The target is a Lon N-terminal domain-containing protein from Cyanophyceae.

Target sequence: MENVTETPLLSPKGTFPATVVKVIDDYKLVMNRGEQNGIREGQRMMVYRIDDEEILDPHTGESLGFLELVRGTGRIIFVQDKISIIESDKKPDIDLNKLSYLVVEYLQKPRELSELSYIPPLTPSGIEYLAKKELQSNRERELKSMIDKLGERLPFENPQVGDLVKPI

Starting binder sequence: SLEELEKREDELLAEIQRLFNGIEKGYDLLDAKLIDLKLNKFSEEEREKKEKDIKELAEKIKKALEKLQETIKEYKEVVAAQ

In silico complex, binder last:
């Protein structure tokens, strides 16, 4: 167990953990390792913080250490002599089975001329028809939202100066 | 390799987005053609030609949807392999 936690600068060849020294925004962080430390573009990093709570074995009382609280993952996109920039590469967790299901429902969208000219009566069955059409429109919107999410990257979770960085 | 899988994942993601955008635009066009047929009077010959064009567009959209389903399936497999 390390009782005092400072980011060590143990050797020039990329000794870790490194430290976040600037938050550009929630997607881009600066760390105190650069070309002098062997950092190269495309290298993948985990950004984390060590929790204050010691974890004990409930049966033995043995110290099991401290949790690493993950802030996110990223890749090095820019390298200077002593610093580098990490950009978040975390993707949303997308239910791919639901995506497949919604595509099948999209295949069932009515496309007949008789459907376009139909004006439902103001009866219970006509009102039910209109509700069905609204539900179909909502599902199409959900499908588009899910497809758009496939291309998104998530920000780091509350990144702060002092957060730790290690390769993964 | 993991790099090859990540590259393939990105390619499939771009293809999924491209296919969906094209399908969405295809349906907009299909709806416009169906509305045109509803709102206007055409000779029987003109109407038959327009219905043929609509049928051909609908088939093209169906094929693109089938390709989208296949692409999503491959995407799932690539993600699972990582």
């Amino acid at each position: 167990m390390e009782n005092v936690t400072e980011t060590p600068l143990l050797s020039p060849k990329g000794t870790f953990p490194a430290t976040v020294v600037k938050v550009i925004d929630d997607y881009k962080l600066v760390m105190n390792r650069g070309e002098q430390n062997g950092i190269r573009e495309g290298q993948r990093m985990m950004v984390y913080r060590i929790d204050d709570e010691e974890i004990l074995d409930p049966h033995t009382g043995e110290s099991l250490g401290f949790l690493e609280l993950v802030r996110g993952t990223g890749r090095i996109i820019f390298v200077q002599d002593k610093i580098s920039i990490i950009e978040s590469d975390k993707k949303p967790d997308i239910d791919l089975n639901k995506l497949s299901y919604l595509v099948v429902e999209y295949l069932q969208k009515p496309r007949e001329l008789s459907e376009l000219s139909y004006i439902p009566p103001l009866t219970p069955s006509g009102i039910e028809y209109l509700a069905k059409k609204e539900l179909q429109s909502n599902r199409e919107r959900e499908l588009k939202s899910m497809i758009d999410k496939l291309g998104e990257r998530l920000p780091f979770e509350n990144p702060q100066v002092g957060d730790l960085v290690k390769p993964i | 390799s993991l790099e090859e899988l990540e590259k393939r994942e990105d390619e499939l993601l771009a293809e999924i987005q491209r296919l969906f955008n094209g399908i969405e635009k295809g349906y907009d066009l299909l709806d416009a053609k169906l509305i045109d047929l509803k709102l206007n009077k055409f000779s029987e010959e003109e109407r038959e030609k327009k219905e043929k064009d609509i049928k051909e567009l609908a088939e093209k959209i169906k094929k693109a949807l089938e390709k989208l389903q296949e692409t999503i399936k491959e995407y799932k497999e690539v993600v699972a392999a990582q």

All structures and effects on binding described here are computed, so they are plausible estimates rather than measurements.

## I23L

Q: Ile23, in the binder's first helix, rests against the target's Tyr106. What happens with the conservative mutation I23L?

A: It is predicted to impair binding, and the starting design remains the current lead. The variant cannot be placed reliably on the target, so there are no contacts to explain why.

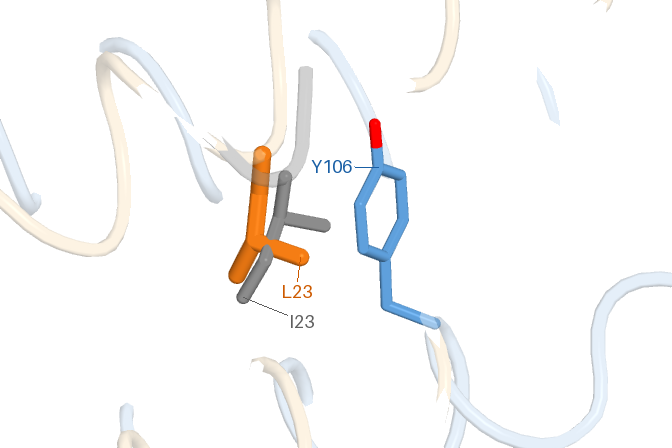
I23L beside target Tyr106, with the old side chain gray, the new one orange and target residues blue. These views use one predicted model apiece and draw its polar contacts as dashes; the discussion ignores those that don't recur across predictions.

## A58R

Q: Ala58, in the binder's second helix, has no consistent contact with the target. What does A58R do?

A: It is predicted to improve binding greatly, and this variant becomes the current lead. Arg58 forms a salt bridge with target Glu112 and a hydrogen bond to the backbone of target Arg111. Its long, positive side chain probably secures a loop that alanine cannot reach.

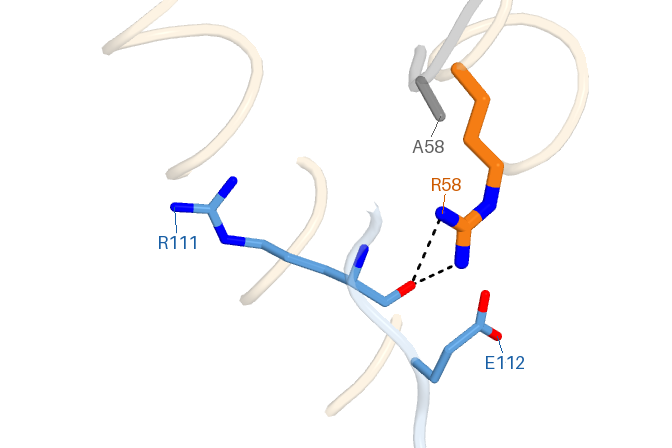
A58R with target Arg111 and Glu112.

## L68D

Q: Leu68, also in the second helix, packs against target Val103. How does L68D fare?

A: The mutation is predicted to impair binding. Asp68 only grazes that valine, and binder Leu34 loses contact with target Leu116. A short, charged side chain is probably a poor partner for this nonpolar patch.

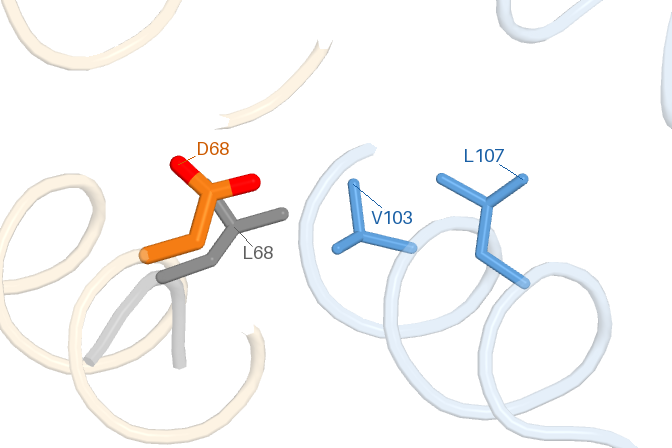
L68D with target Val103 and Leu107.

## Q69Y

Q: The binder's next residue, Gln69, lightly brushes target Val103, Val104 and Gln108. What comes of Q69Y?

A: Predicted binding is about the same, so the current lead stands. Tyr69 lies against target Ser100, Val103 and Val104, but the binder's first helix gains some contacts and loses others, including those with target Leu107. These changes may cancel out.

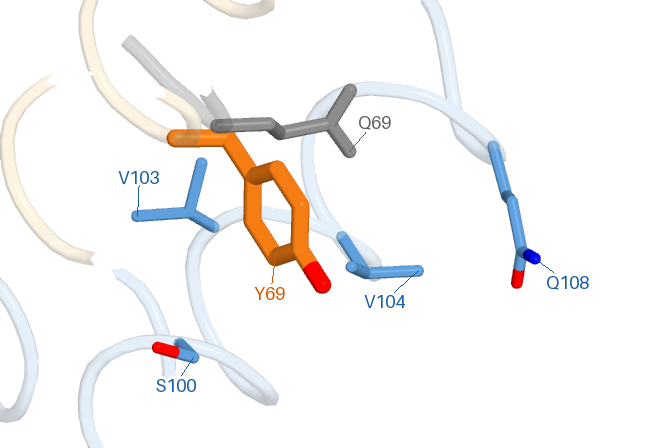
Q69Y with target Ser100, Val103, Val104 and Gln108.

## Q69I

Q: What if Q69I replaces the same loosely engaged glutamine with a branched, nonpolar residue?

A: This too is predicted to leave binding much as it is, and Gln69 stays. Ile69 packs against target Val103 and Val104, while binder Ile23 and Tyr27 again lose their contacts with target Leu107. Closer packing here seems to be paid for elsewhere.

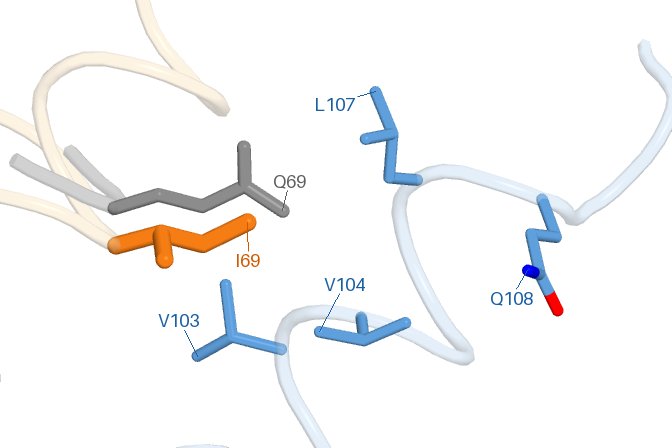
Q69I with target Val103, Val104, Leu107 and Gln108.

## L13F

Q: Leu13, in the binder's first helix, sits against target Leu150 and Gly151. What is the effect of L13F?

A: The larger residue is predicted to impair binding. Phe13 touches the same partners, but binder Gln17 loses its hydrogen bond to the backbone of target Ile147. The ring may be too bulky to let the helices settle together.

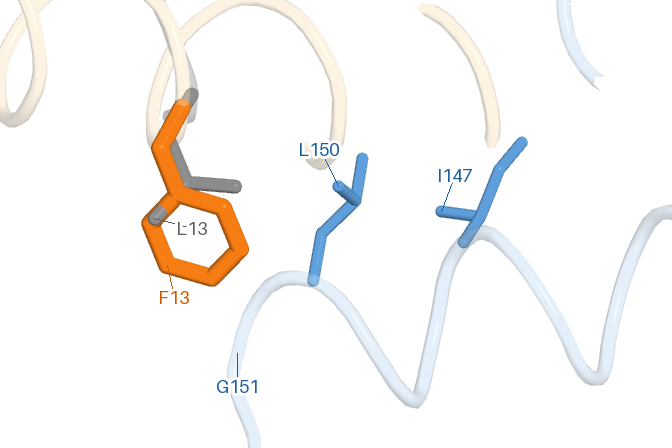
L13F with target Ile147, Leu150 and Gly151.

## Y27F

Q: Tyr27, further along the first helix, leans on target Arg111 and hydrogen-bonds to the backbone of target Leu107. What follows when Y27F removes its hydroxyl?

A: Little change in binding is predicted, and the tyrosine is kept. The hydrogen bond disappears, while Phe27 packs against target Tyr106 and Arg111. Ring packing and shifts in other contacts may make up for the loss.

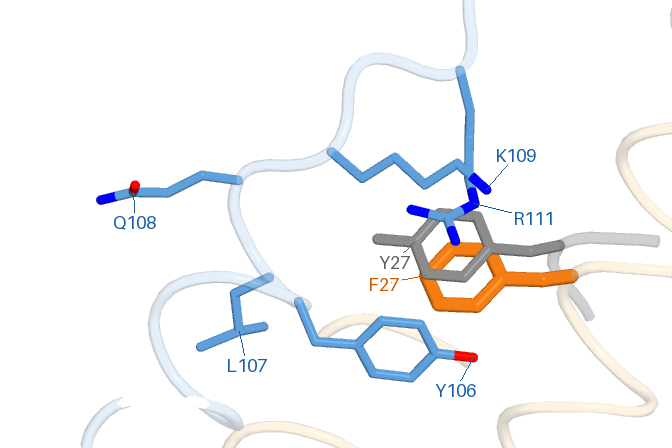
Y27F with target Tyr106, Leu107 and Arg111.

## E9W

Q: Near the start of the binder, Glu9 forms a salt bridge with target Lys91. How does E9W compare?

A: This variant is predicted to impair binding. Trp9 finds no stable partner on the target, so the likely cost is a charge pair given up with nothing at that position to replace it.

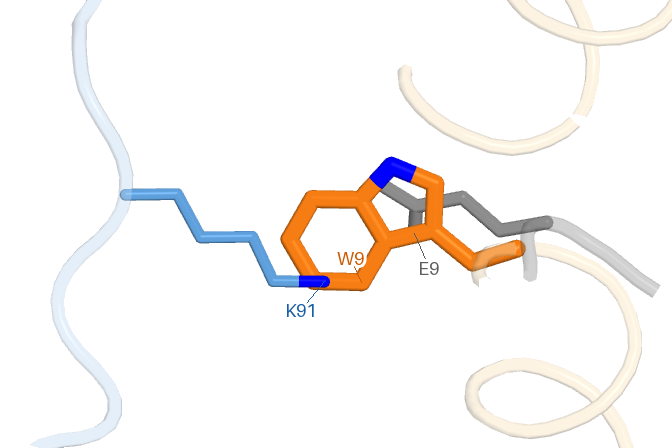
E9W with target Lys91.

## L37V

Q: Leu37, late in the binder's first helix, makes no lasting contact with the target. Does L37V matter?

A: Predicted binding hardly moves, and the mutation is set aside. Val37 likewise has no regular partner. Binder Lys38 loses its hydrogen bond to the backbone of target Leu116, apparently at little cost.

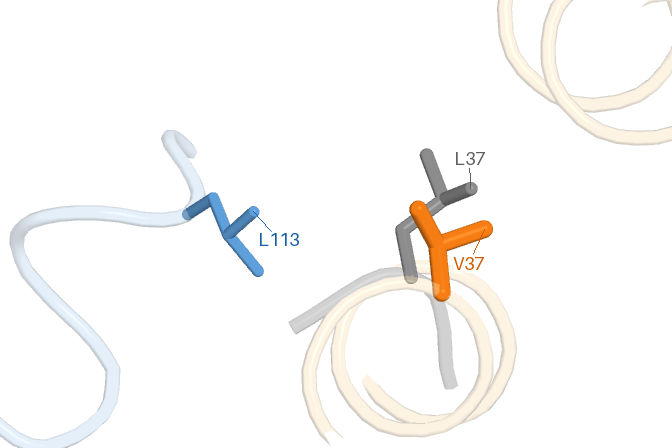
L37V with target Leu113.

## D10G

Q: In the current lead, Asp10 of the first helix only skims target Lys91 and Arg153. What does removing its side chain with D10G do?

A: Binding is predicted to stay about level, so Asp10 remains. Gly10 has no persistent target contact, and binder Leu34 loses touch with target Leu113. The aspartate's glancing contacts seem to contribute little in this design.

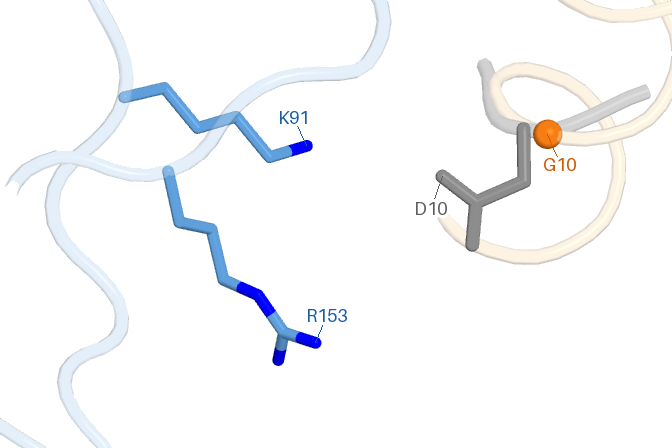
D10G with target Lys91 and Arg153.

## E6Y

Q: Binder Glu6 makes a salt bridge with Arg75 on a target strand. How does E6Y turn out?

A: The predicted effect on binding is neutral, and Glu6 is retained. Tyr6 packs against the same arginine, which suggests that an aromatic contact can stand in for this charge pair.

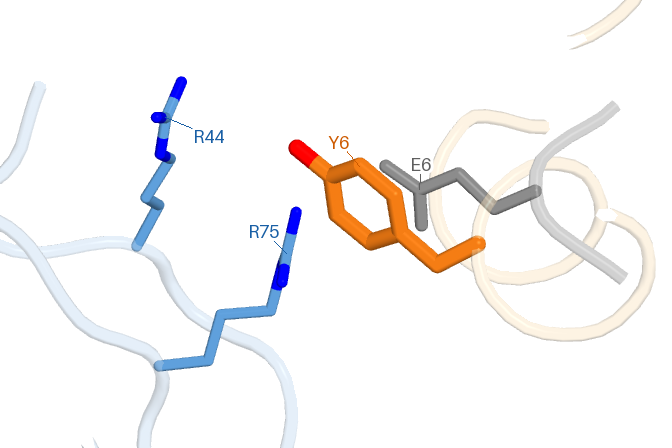
E6Y with target Arg44 and Arg75.

## K76L

Q: Lys76, late in the binder's second helix, touches target Leu96 and hydrogen-bonds to target Asn97. What happens with K76L?

A: It is predicted to impair binding severely. Leu76 still meets target Leu96 but cannot make the hydrogen bond. On the binder's other helix, Gln17 and Lys38 lose their bonds to the target backbone, and Ile23 parts from target Leu107. The lysine's polar tip may therefore help position the whole binder.

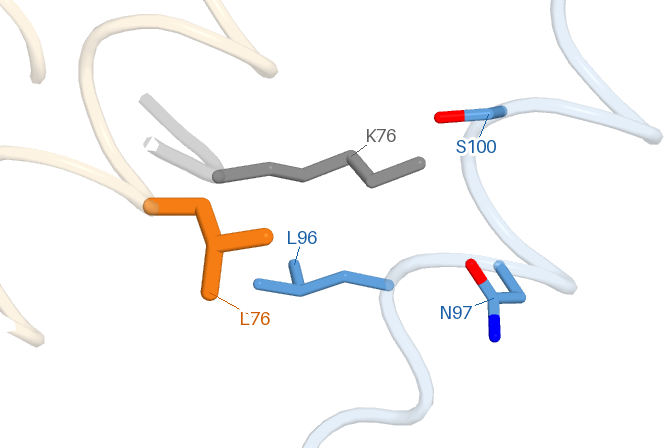
K76L with target Leu96, Asn97 and Ser100.

## Y27Q

Q: Binder Tyr27 still contacts target Arg111 and the backbone of target Leu107. What if Y27Q takes away its ring?

A: The variant is predicted to bind about as well as the current lead, which stays in place. Gln27 both packs against and hydrogen-bonds to target Arg111, and binder Asp31 now touches that arginine too. Tyrosine, phenylalanine and glutamine all reach it, so that contact may matter more than the ring.

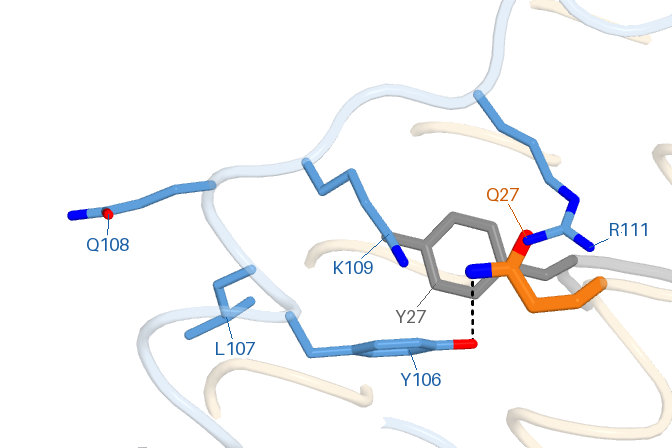
Y27Q with target Tyr106, Leu107 and Arg111.

## L65G

Q: Leu65, midway along the binder's second helix, presses against target Leu107 and Gln108. What does L65G bring?

A: It is predicted to improve binding and joins A58R in the current lead. Gly65 scarcely reaches target Leu107, but binder Gln69 now packs there, and binder Phe20 and Tyr27 gain contact with target Tyr106. Glycine usually destabilizes a helix, yet here the removal of bulk may let the surrounding residues fit more closely.

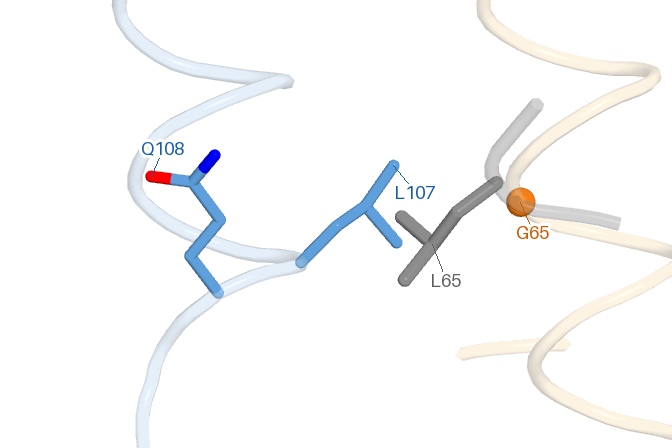
L65G with target Leu107 and Gln108.

## L13Q

Q: With A58R+L65G in place, binder Leu13 still meets target Leu150 and Gly151. How does the polar mutation L13Q do?

A: No appreciable change in binding is predicted, so it is not carried forward. Gln13 packs against target Leu150 and hydrogen-bonds to its backbone. That bond may just offset the loss of nonpolar contact.

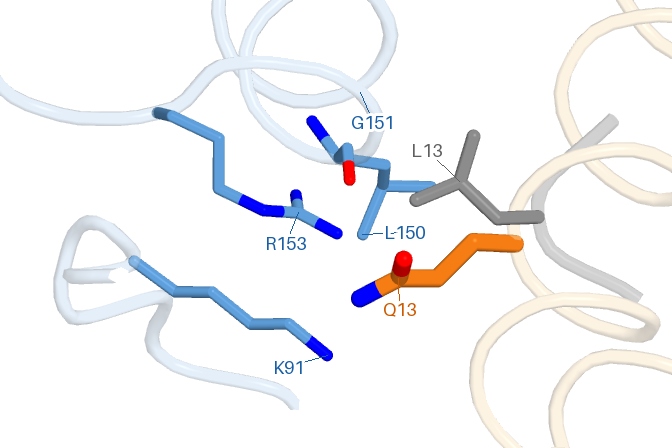
L13Q with target Lys91, Leu150, Gly151 and Arg153.

## L13A

Q: What if L13A instead shortens the binder leucine that faces target Leu150 and Gly151?

A: This mutation is predicted to improve binding, and the variant becomes the current lead. Ala13 keeps contact with target Leu150, which binder Gln17 now touches as well. Since phenylalanine fares worse than leucine and glutamine about the same, a small side chain probably allows a snugger fit.

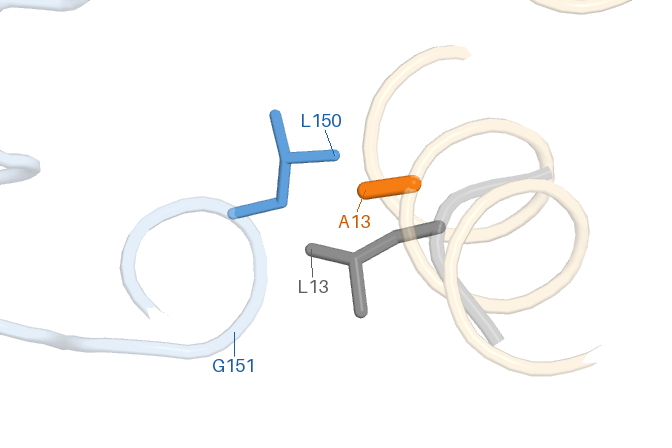
L13A with target Leu150 and Gly151.

## What the predictions favor

The best design overall is L13A+A58R+L65G, a combination predicted to improve binding greatly over the start.

Final sequence: SLEELEKREDELAAEIQRLFNGIEKGYDLLDAKLIDLKLNKFSEEEREKKEKDIKELREKIKKAGEKLQETIKEYKEVVAAQ

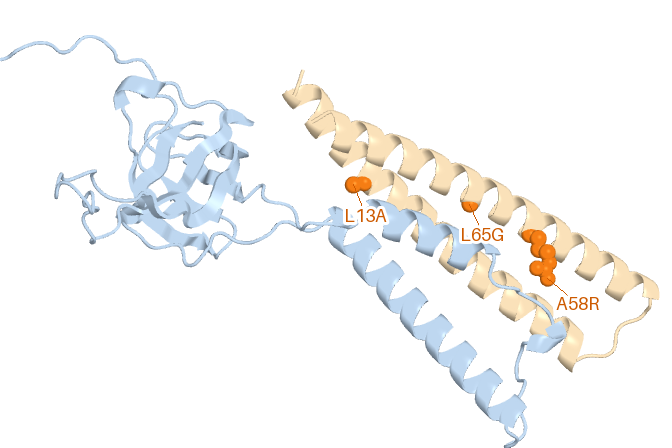
The final complex, with the target pale blue, the binder pale orange and side chains that differ from the start as orange spheres.

The predictions favor a nonpolar face against the target's helices. In the final design, binder Phe20 meets target Tyr106, Leu143, Lys144 and Ile147, although no variant tests its contribution. Binder Ile23 meets target Leu107, and binder Leu68 and Ile72 cover target Val103. Small residues are preferred at binder positions 13 and 65, apparently because they give their neighbors room to pack.

Around that face, the predictions favor long, charged binder side chains: Arg58 reaching the target's Arg111 loop, Lys76 bonding to target Asn97, and Glu9 pairing with target Lys91. Binder positions 6, 10, 27, 37 and 69 tolerate the replacements tried, with no clear gain.

The predictions argue against a bulky ring at binder position 13, aspartate at 68, even the modest switch to leucine at 23, and trading the polar contacts of Glu9 or especially Lys76 for hydrophobic side chains.